Engineer: The target is steroid Delta-isomerase from Pseudomonadota: MSAQTPERLCTLFTECFGAGDLDALVALYEDQAVLLPQPGHMARGRVAIRASLAAFLAMKGSFRMSPPRVIQGDGIALLFADWTLDAVGPDGSSINLAGQTTDVARRQPDGRWLYAIDSPFGVAGIG

The starting antibody Fv, with each chain numbered sequentially, is: VH: QVQLVQSGAEVKKPGSSVKVSCKASGGTFLVHPVSWVRQAPGQGLEYLGYILALLTIKRYNQKFKGRVTITADKSTSTAYMELSSLRSEDTAVYYCAREDVDLKTDEKKDYWGQGTMVTVSS VL: DVVMTQSPLSLPVTLGQPASISCRSSQSLLHSNGKTYLYWFQQRPGQSPRRLIYKVSDRDSGVPDRFSGSGSGTDFTLKISRVEAEDVGVYYCMQHLNGRSTFGQGTKLEIK

Analyst: All structures and binding outcomes here come from a prediction model, not from measurement.

Engineer: With H: and L: marking the heavy and light chains, and target residues unprefixed, what does H:T56G do?

Analyst: It brings a large predicted gain and becomes the working design. The CDR-H2 threonine hydrogen-bonds to Q38, which glycine only brushes. However, the H:A53 backbone now bonds to Q38, and H:I57 rests against L97. Removing the side chain may let the loop settle more snugly.

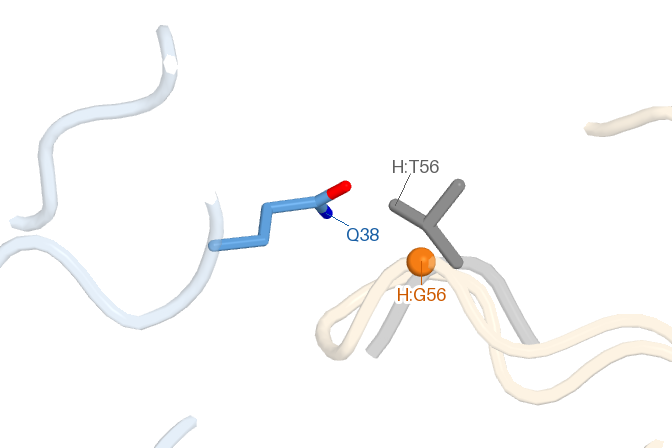
H:T56G beside Q38, with the old side chain in gray, the new residue in orange and the target in blue. Dashes in these pictures mark polar contacts in a single prediction; only those that persist from model to model count as bonds in the text.

Engineer: What about L:H31R, in CDR-L1?

Analyst: Predicted binding is about the same, so the working design stands. Histidine grazes V88 and G92, while the longer arginine hydrogen-bonds to S94 and the G92 backbone. Those bonds may only just repay the cost of immobilizing a flexible side chain.

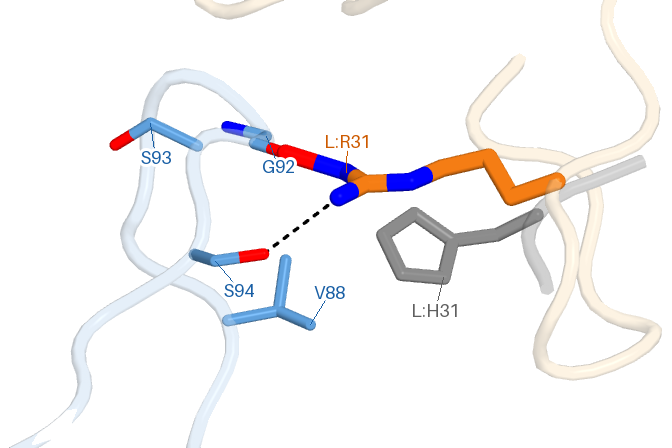
L:H31R with V88, G92, S93 and S94.

Engineer: And H:Y50T, H:L55G and H:I57L together?

Analyst: That variant is far less likely to bind, by the model, and is dropped. In the working design's CDR-H2, H:Y50 lies against P90 and D91, H:L55 against A55, F56 and M59, and H:I57 against I95 and L97. The variant cannot be placed reliably, so its contacts are unknown. Lost hydrophobic bulk is a plausible cause.

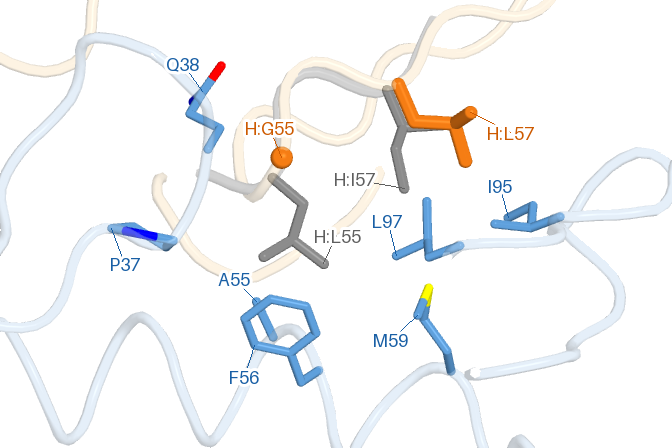
H:L55G and H:I57L, overlaid on the earlier pose near A55, F56, M59, I95 and L97.

Engineer: How does H:L52T with L:N98D fare?

Analyst: There is no appreciable predicted change, and neither is kept. In CDR-H2, leucine's contact with M59 gives way to threonine's faint touch on A55. In CDR-L3, asparagine and aspartate both merely skim the target around G92. Neither position seems to bear much load.

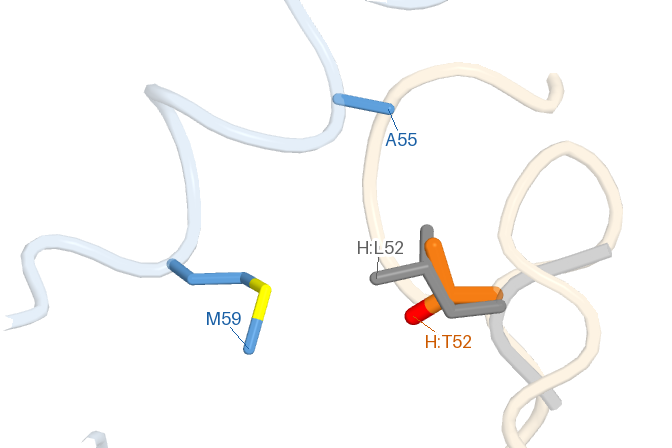
H:L52T near A55 and M59.

Engineer: What happens with L:G99H and L:S101G, both in CDR-L3?

Analyst: They are predicted to destabilize the complex greatly and are set aside. L:G99 sits lightly by D91, G92 and S93, whereas histidine presses on S93. Position L:101 hardly reaches D91 either way, and the H:L54 backbone loses a bond to Q38. Added bulk at L:99 might shift the antibody, but the mutations' effects cannot be separated.

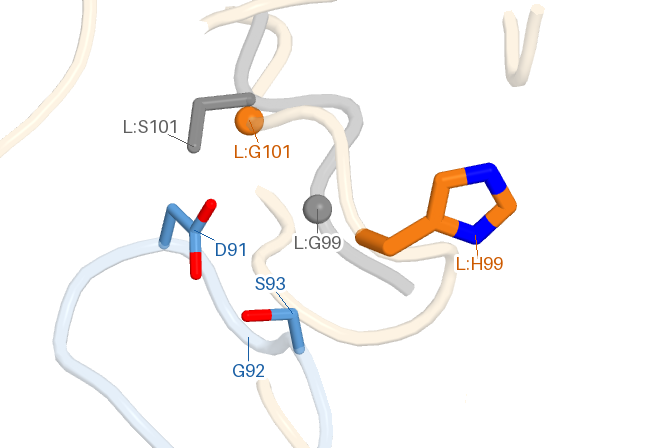
L:G99H and L:S101G beside D91, G92 and S93.

Engineer: Suppose the variant combines H:Y50A, H:L55I and H:D106N.

Analyst: The predicted loss is large, so the working design stays. Alanine removes the ring that meets P90 and D91, isoleucine reshapes the side chain facing A55, F56 and M59, and asparagine removes the CDR-H3 charge paired with K60. With no trustworthy structure for the variant, it is unclear which matters most.

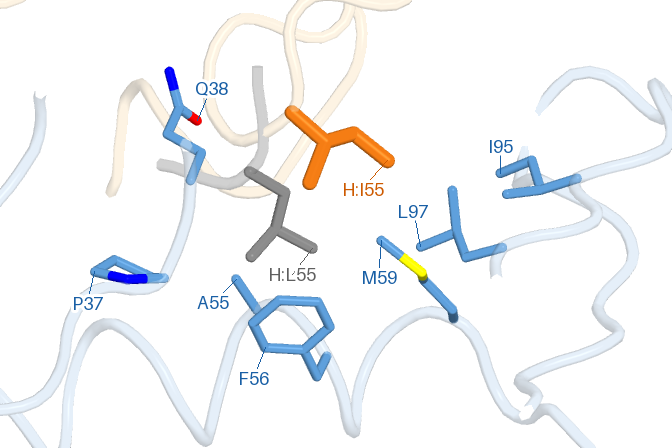
H:L55I with nearby target residues, including A55, F56 and M59.

Engineer: What about H:P33N with L:G99A?

Analyst: This variant is predicted to bind much more weakly and is discarded. The CDR-H1 proline nestles against P90, which asparagine scarcely reaches. Alanine at L:99 stays in light contact with D91 and S93, and L:H96 gains a backbone bond to G92. Proline's rigid, nonpolar ring may be missed, or L:99 may need glycine's small size and flexibility.

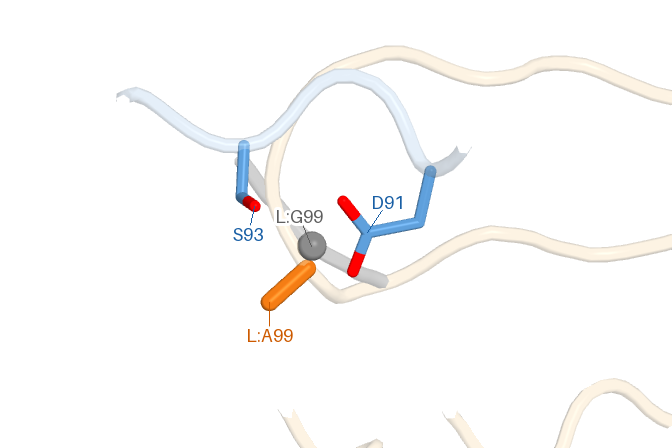
L:G99A next to D91 and S93.

Engineer: And H:L30G with H:H32Y, in CDR-H1?

Analyst: The pair is predicted to stabilize the complex, and both join the working design. H:L30 has no lasting contact, and glycine there just grazes A55. Tyrosine sits against A58, which histidine hardly reaches. In CDR-H3, H:V101 now also meets A58, and the H:L103 backbone bonds to K60. Fuller coverage of this helix may explain the gain, though either mutation could contribute.

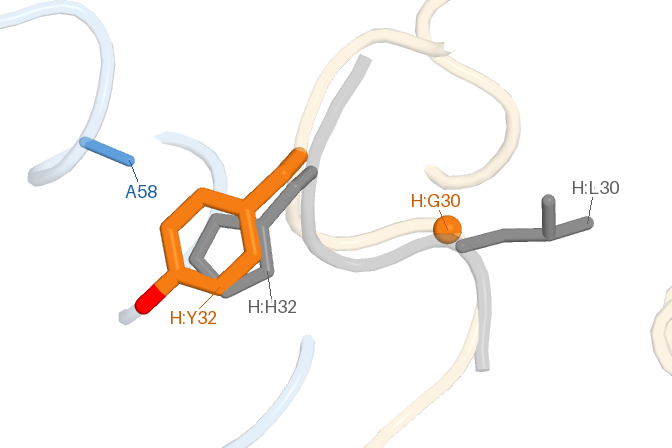
H:H32Y and H:L30G with A58.

Engineer: What do H:D102E, L:H31R and L:H96Y do together?

Analyst: They give a predicted gain, and all three are carried forward. In CDR-H3, H:102 goes from brushing K60 to holding it through a backbone hydrogen bond. L:R31 bonds to the G92 backbone, where histidine only grazed V88. In CDR-L3, tyrosine gives up histidine's bonds to the P90 and D91 backbone and lies along D91, G92 and S93. H:Y50 adds contacts with G89, S93 and I95, while the salt bridge from H:D106 to K60 disappears. No single mutation can take the credit.

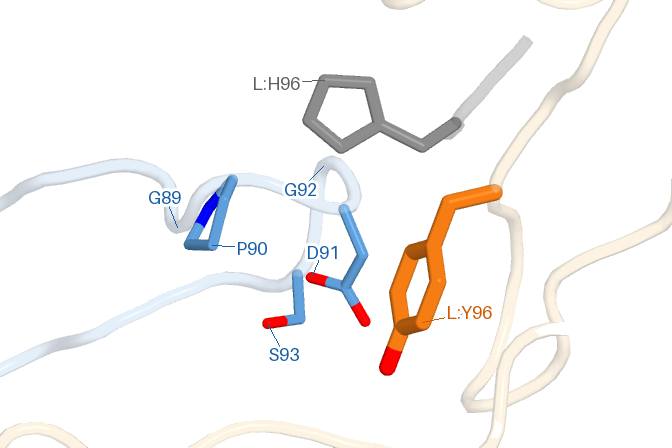
L:H96Y beside the target stretch from G89 to S93.

Engineer: How about H:L55N, L:Y39R and L:Y96H?

Analyst: By the model, binding becomes far less likely, so none is kept. Asparagine puts a polar group where leucine meets A55, F56 and M59. The two tyrosines being replaced both cover D91 and G92, with L:Y39 also bonding to the G92 backbone. No dependable arrangement emerges for the variant, so either patch could be responsible.

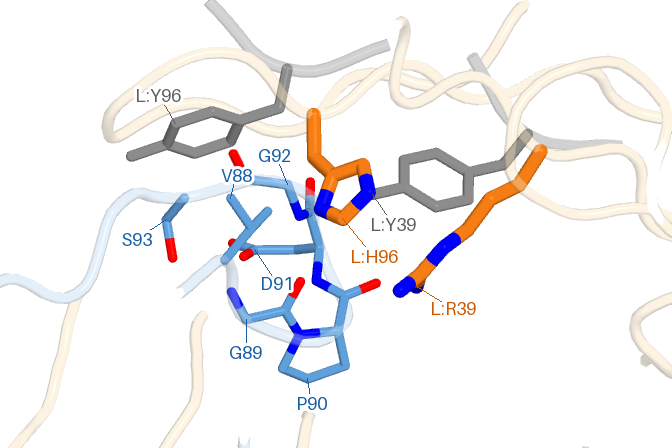
L:Y96H and L:Y39R, overlaid on the earlier pose along V88 to S93.

Engineer: What comes of H:T28I with L:R31Y?

Analyst: It is predicted to bind more weakly, and the working design holds. Either residue at H:28, in CDR-H1, only skims A51. Tyrosine at L:31 loses arginine's bond to G92 and finds no steady partner. Contacts of H:Y50 with I95, H:E99 with P90 and L:Y39 with D91 also go. That suggests the ring disturbs the fit around this loop, though it is not tested alone.

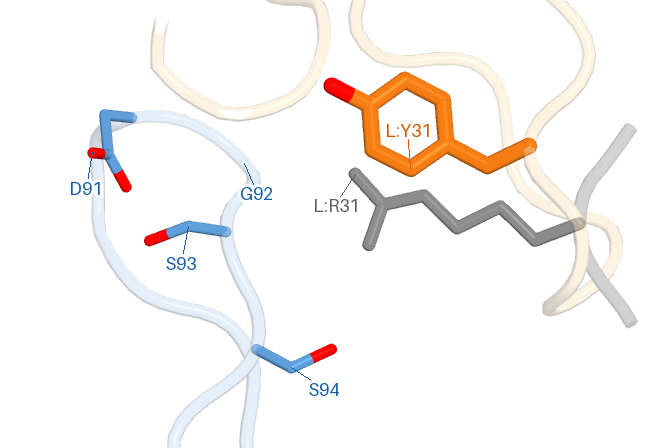
L:R31Y near D91, G92, S93 and S94.

Engineer: And H:L54N, L:D60Y and L:Y96H?

Analyst: Predicted binding is essentially level, so they are not adopted. H:L54 touches A51 and bonds to Q38 through its backbone. Asparagine instead bonds to the A51 backbone, while H:G56 takes up Q38, perhaps compensating. L:60, in CDR-L2, makes no stable contact either way, and histidine at L:96 covers the same residues as tyrosine.

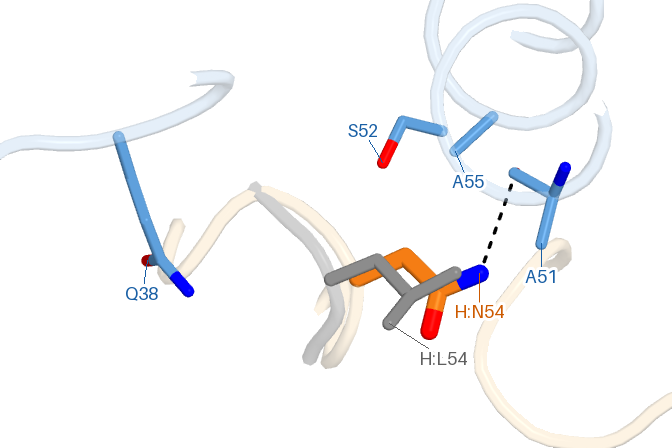
H:L54N with Q38, A51, S52 and A55.

Engineer: What does L:Y96L do alone?

Analyst: The variant is about as likely to bind, by the model, and tyrosine stays. Leucine keeps D91 and G92 but lets go of S93, and H:Y50 loses G89, S93 and I95. Those outer contacts appear dispensable, as does an aromatic ring at L:96.

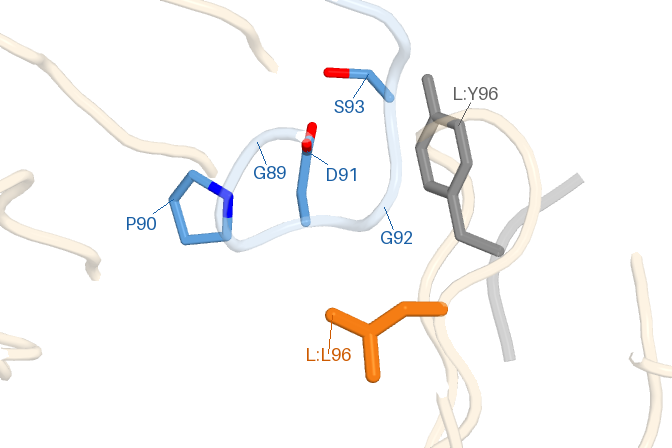
L:Y96L beside G89, P90, D91, G92 and S93.

Engineer: And L:Y39R by itself, in CDR-L1?

Analyst: It yields neither a clear predicted gain nor a loss, and is not kept. Tyrosine's hold on D91 and G92 is exchanged for a hydrogen bond to the P90 backbone. New bonds from L:R31 to S94 and L:S101 to D91 may compensate, while H:Y50 again sheds its outer contacts. Since L:Y39R and L:Y96H are each tolerated in separate variants, H:L55N becomes the likeliest cause of their earlier joint loss, although a combined effect remains possible.

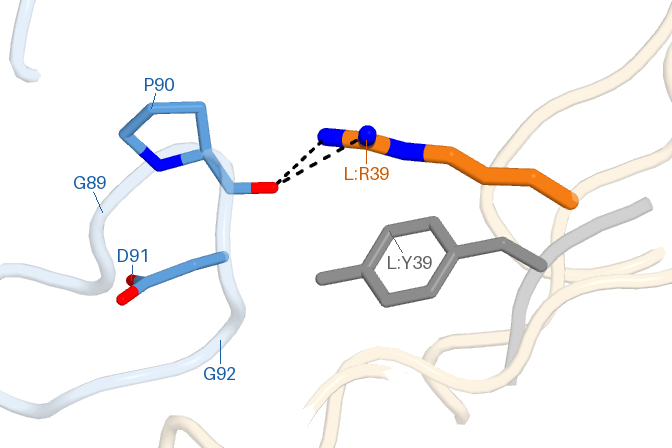
L:Y39R with G89, P90, D91 and G92.

Engineer: What about H:T28Y with H:K104S?

Analyst: The complex is predicted to be about as stable as before, leaving the working design unchanged. Tyrosine loses threonine's faint touch on A51. In CDR-H3, lysine leans on D21, whereas serine only brushes G20 and K60. Both positions look peripheral.

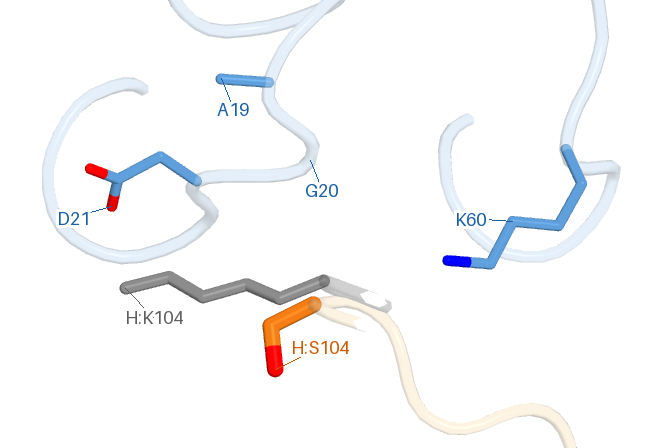
H:K104S near A19, G20, D21 and K60.

Engineer: How does H:I57W fare?

Analyst: It is predicted to destabilize the complex sharply, so isoleucine stays. Isoleucine rests on L97, and tryptophan reaches both I95 and L97. The H:D106 salt bridge to K60 returns, among other gains, but H:V31 loses A51, H:Y50 loses I95 and H:K104 loses D21. These exchanges do not clearly explain so large a loss, though the bulky ring may wedge CDR-H2 out of place.

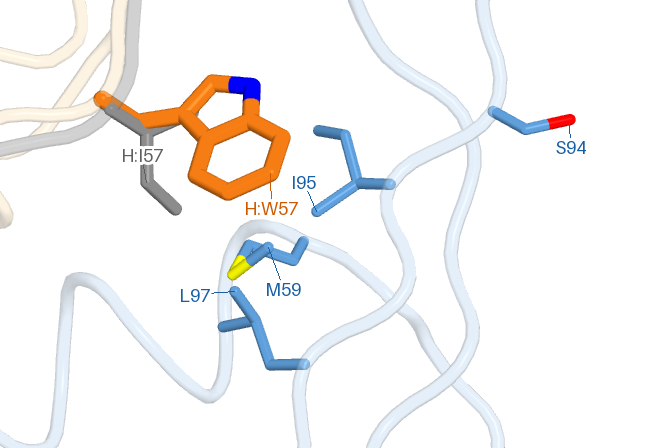
H:I57W with M59, S94, I95 and L97.

Engineer: Which design comes out best overall?

Analyst: The one carrying H:L30G, H:H32Y, H:T56G, H:D102E, L:H31R and L:H96Y. It is predicted to bind much more tightly than the start, with a confidently modelled interface: VH: QVQLVQSGAEVKKPGSSVKVSCKASGGTFGVYPVSWVRQAPGQGLEYLGYILALLGIKRYNQKFKGRVTITADKSTSTAYMELSSLRSEDTAVYYCAREDVELKTDEKKDYWGQGTMVTVSS VL: DVVMTQSPLSLPVTLGQPASISCRSSQSLLRSNGKTYLYWFQQRPGQSPRRLIYKVSDRDSGVPDRFSGSGSGTDFTLKISRVEAEDVGVYYCMQYLNGRSTFGQGTKLEIK

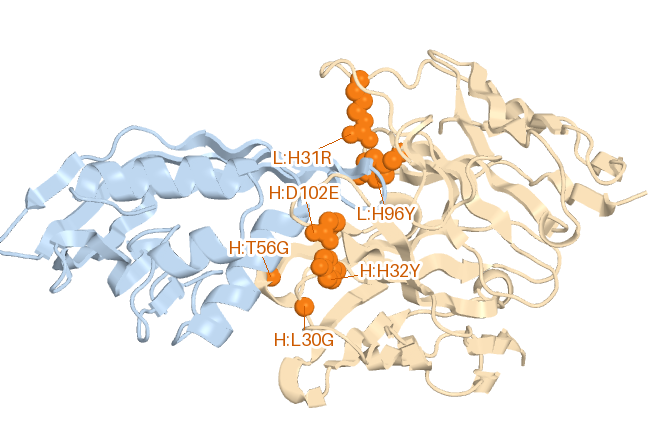
The final complex, with the target pale blue, the binder pale orange and side chains that differ from the start as orange spheres.

Engineer: So what does this target want from a binder?

Analyst: The predictions favor covering two patches. The helix from A51 to M59 takes nonpolar and aromatic side chains: H:V31, H:Y32, H:L103 and, apparently most important, H:L55. Beside it, Q38 and K60 hydrogen-bond to the backbones of CDR-H2 and CDR-H3. Glycine at H:56 is the one mutation with a predicted gain on its own.

The second patch, V88 to L97, includes the P90 and D91 loop, which is cupped by H:P33, H:Y47, H:Y50, L:Y39 and L:Y96, with L:Y37 and L:R31 alongside. There is some latitude here: L:96 accepts tyrosine, histidine or leucine, L:39 tyrosine or arginine, and L:31 histidine or arginine. Against L97, the predictions favor a compact isoleucine at H:57 and strongly disfavor tryptophan.

With less certainty, because those mutations came in groups, they also argue against shrinking H:Y50, replacing H:L55 or H:P33, adding a side chain at L:G99, or putting tyrosine at L:31. Overall they favor well-sized nonpolar side chains and loops close enough for backbone bonding over simply adding bulk or polar contacts.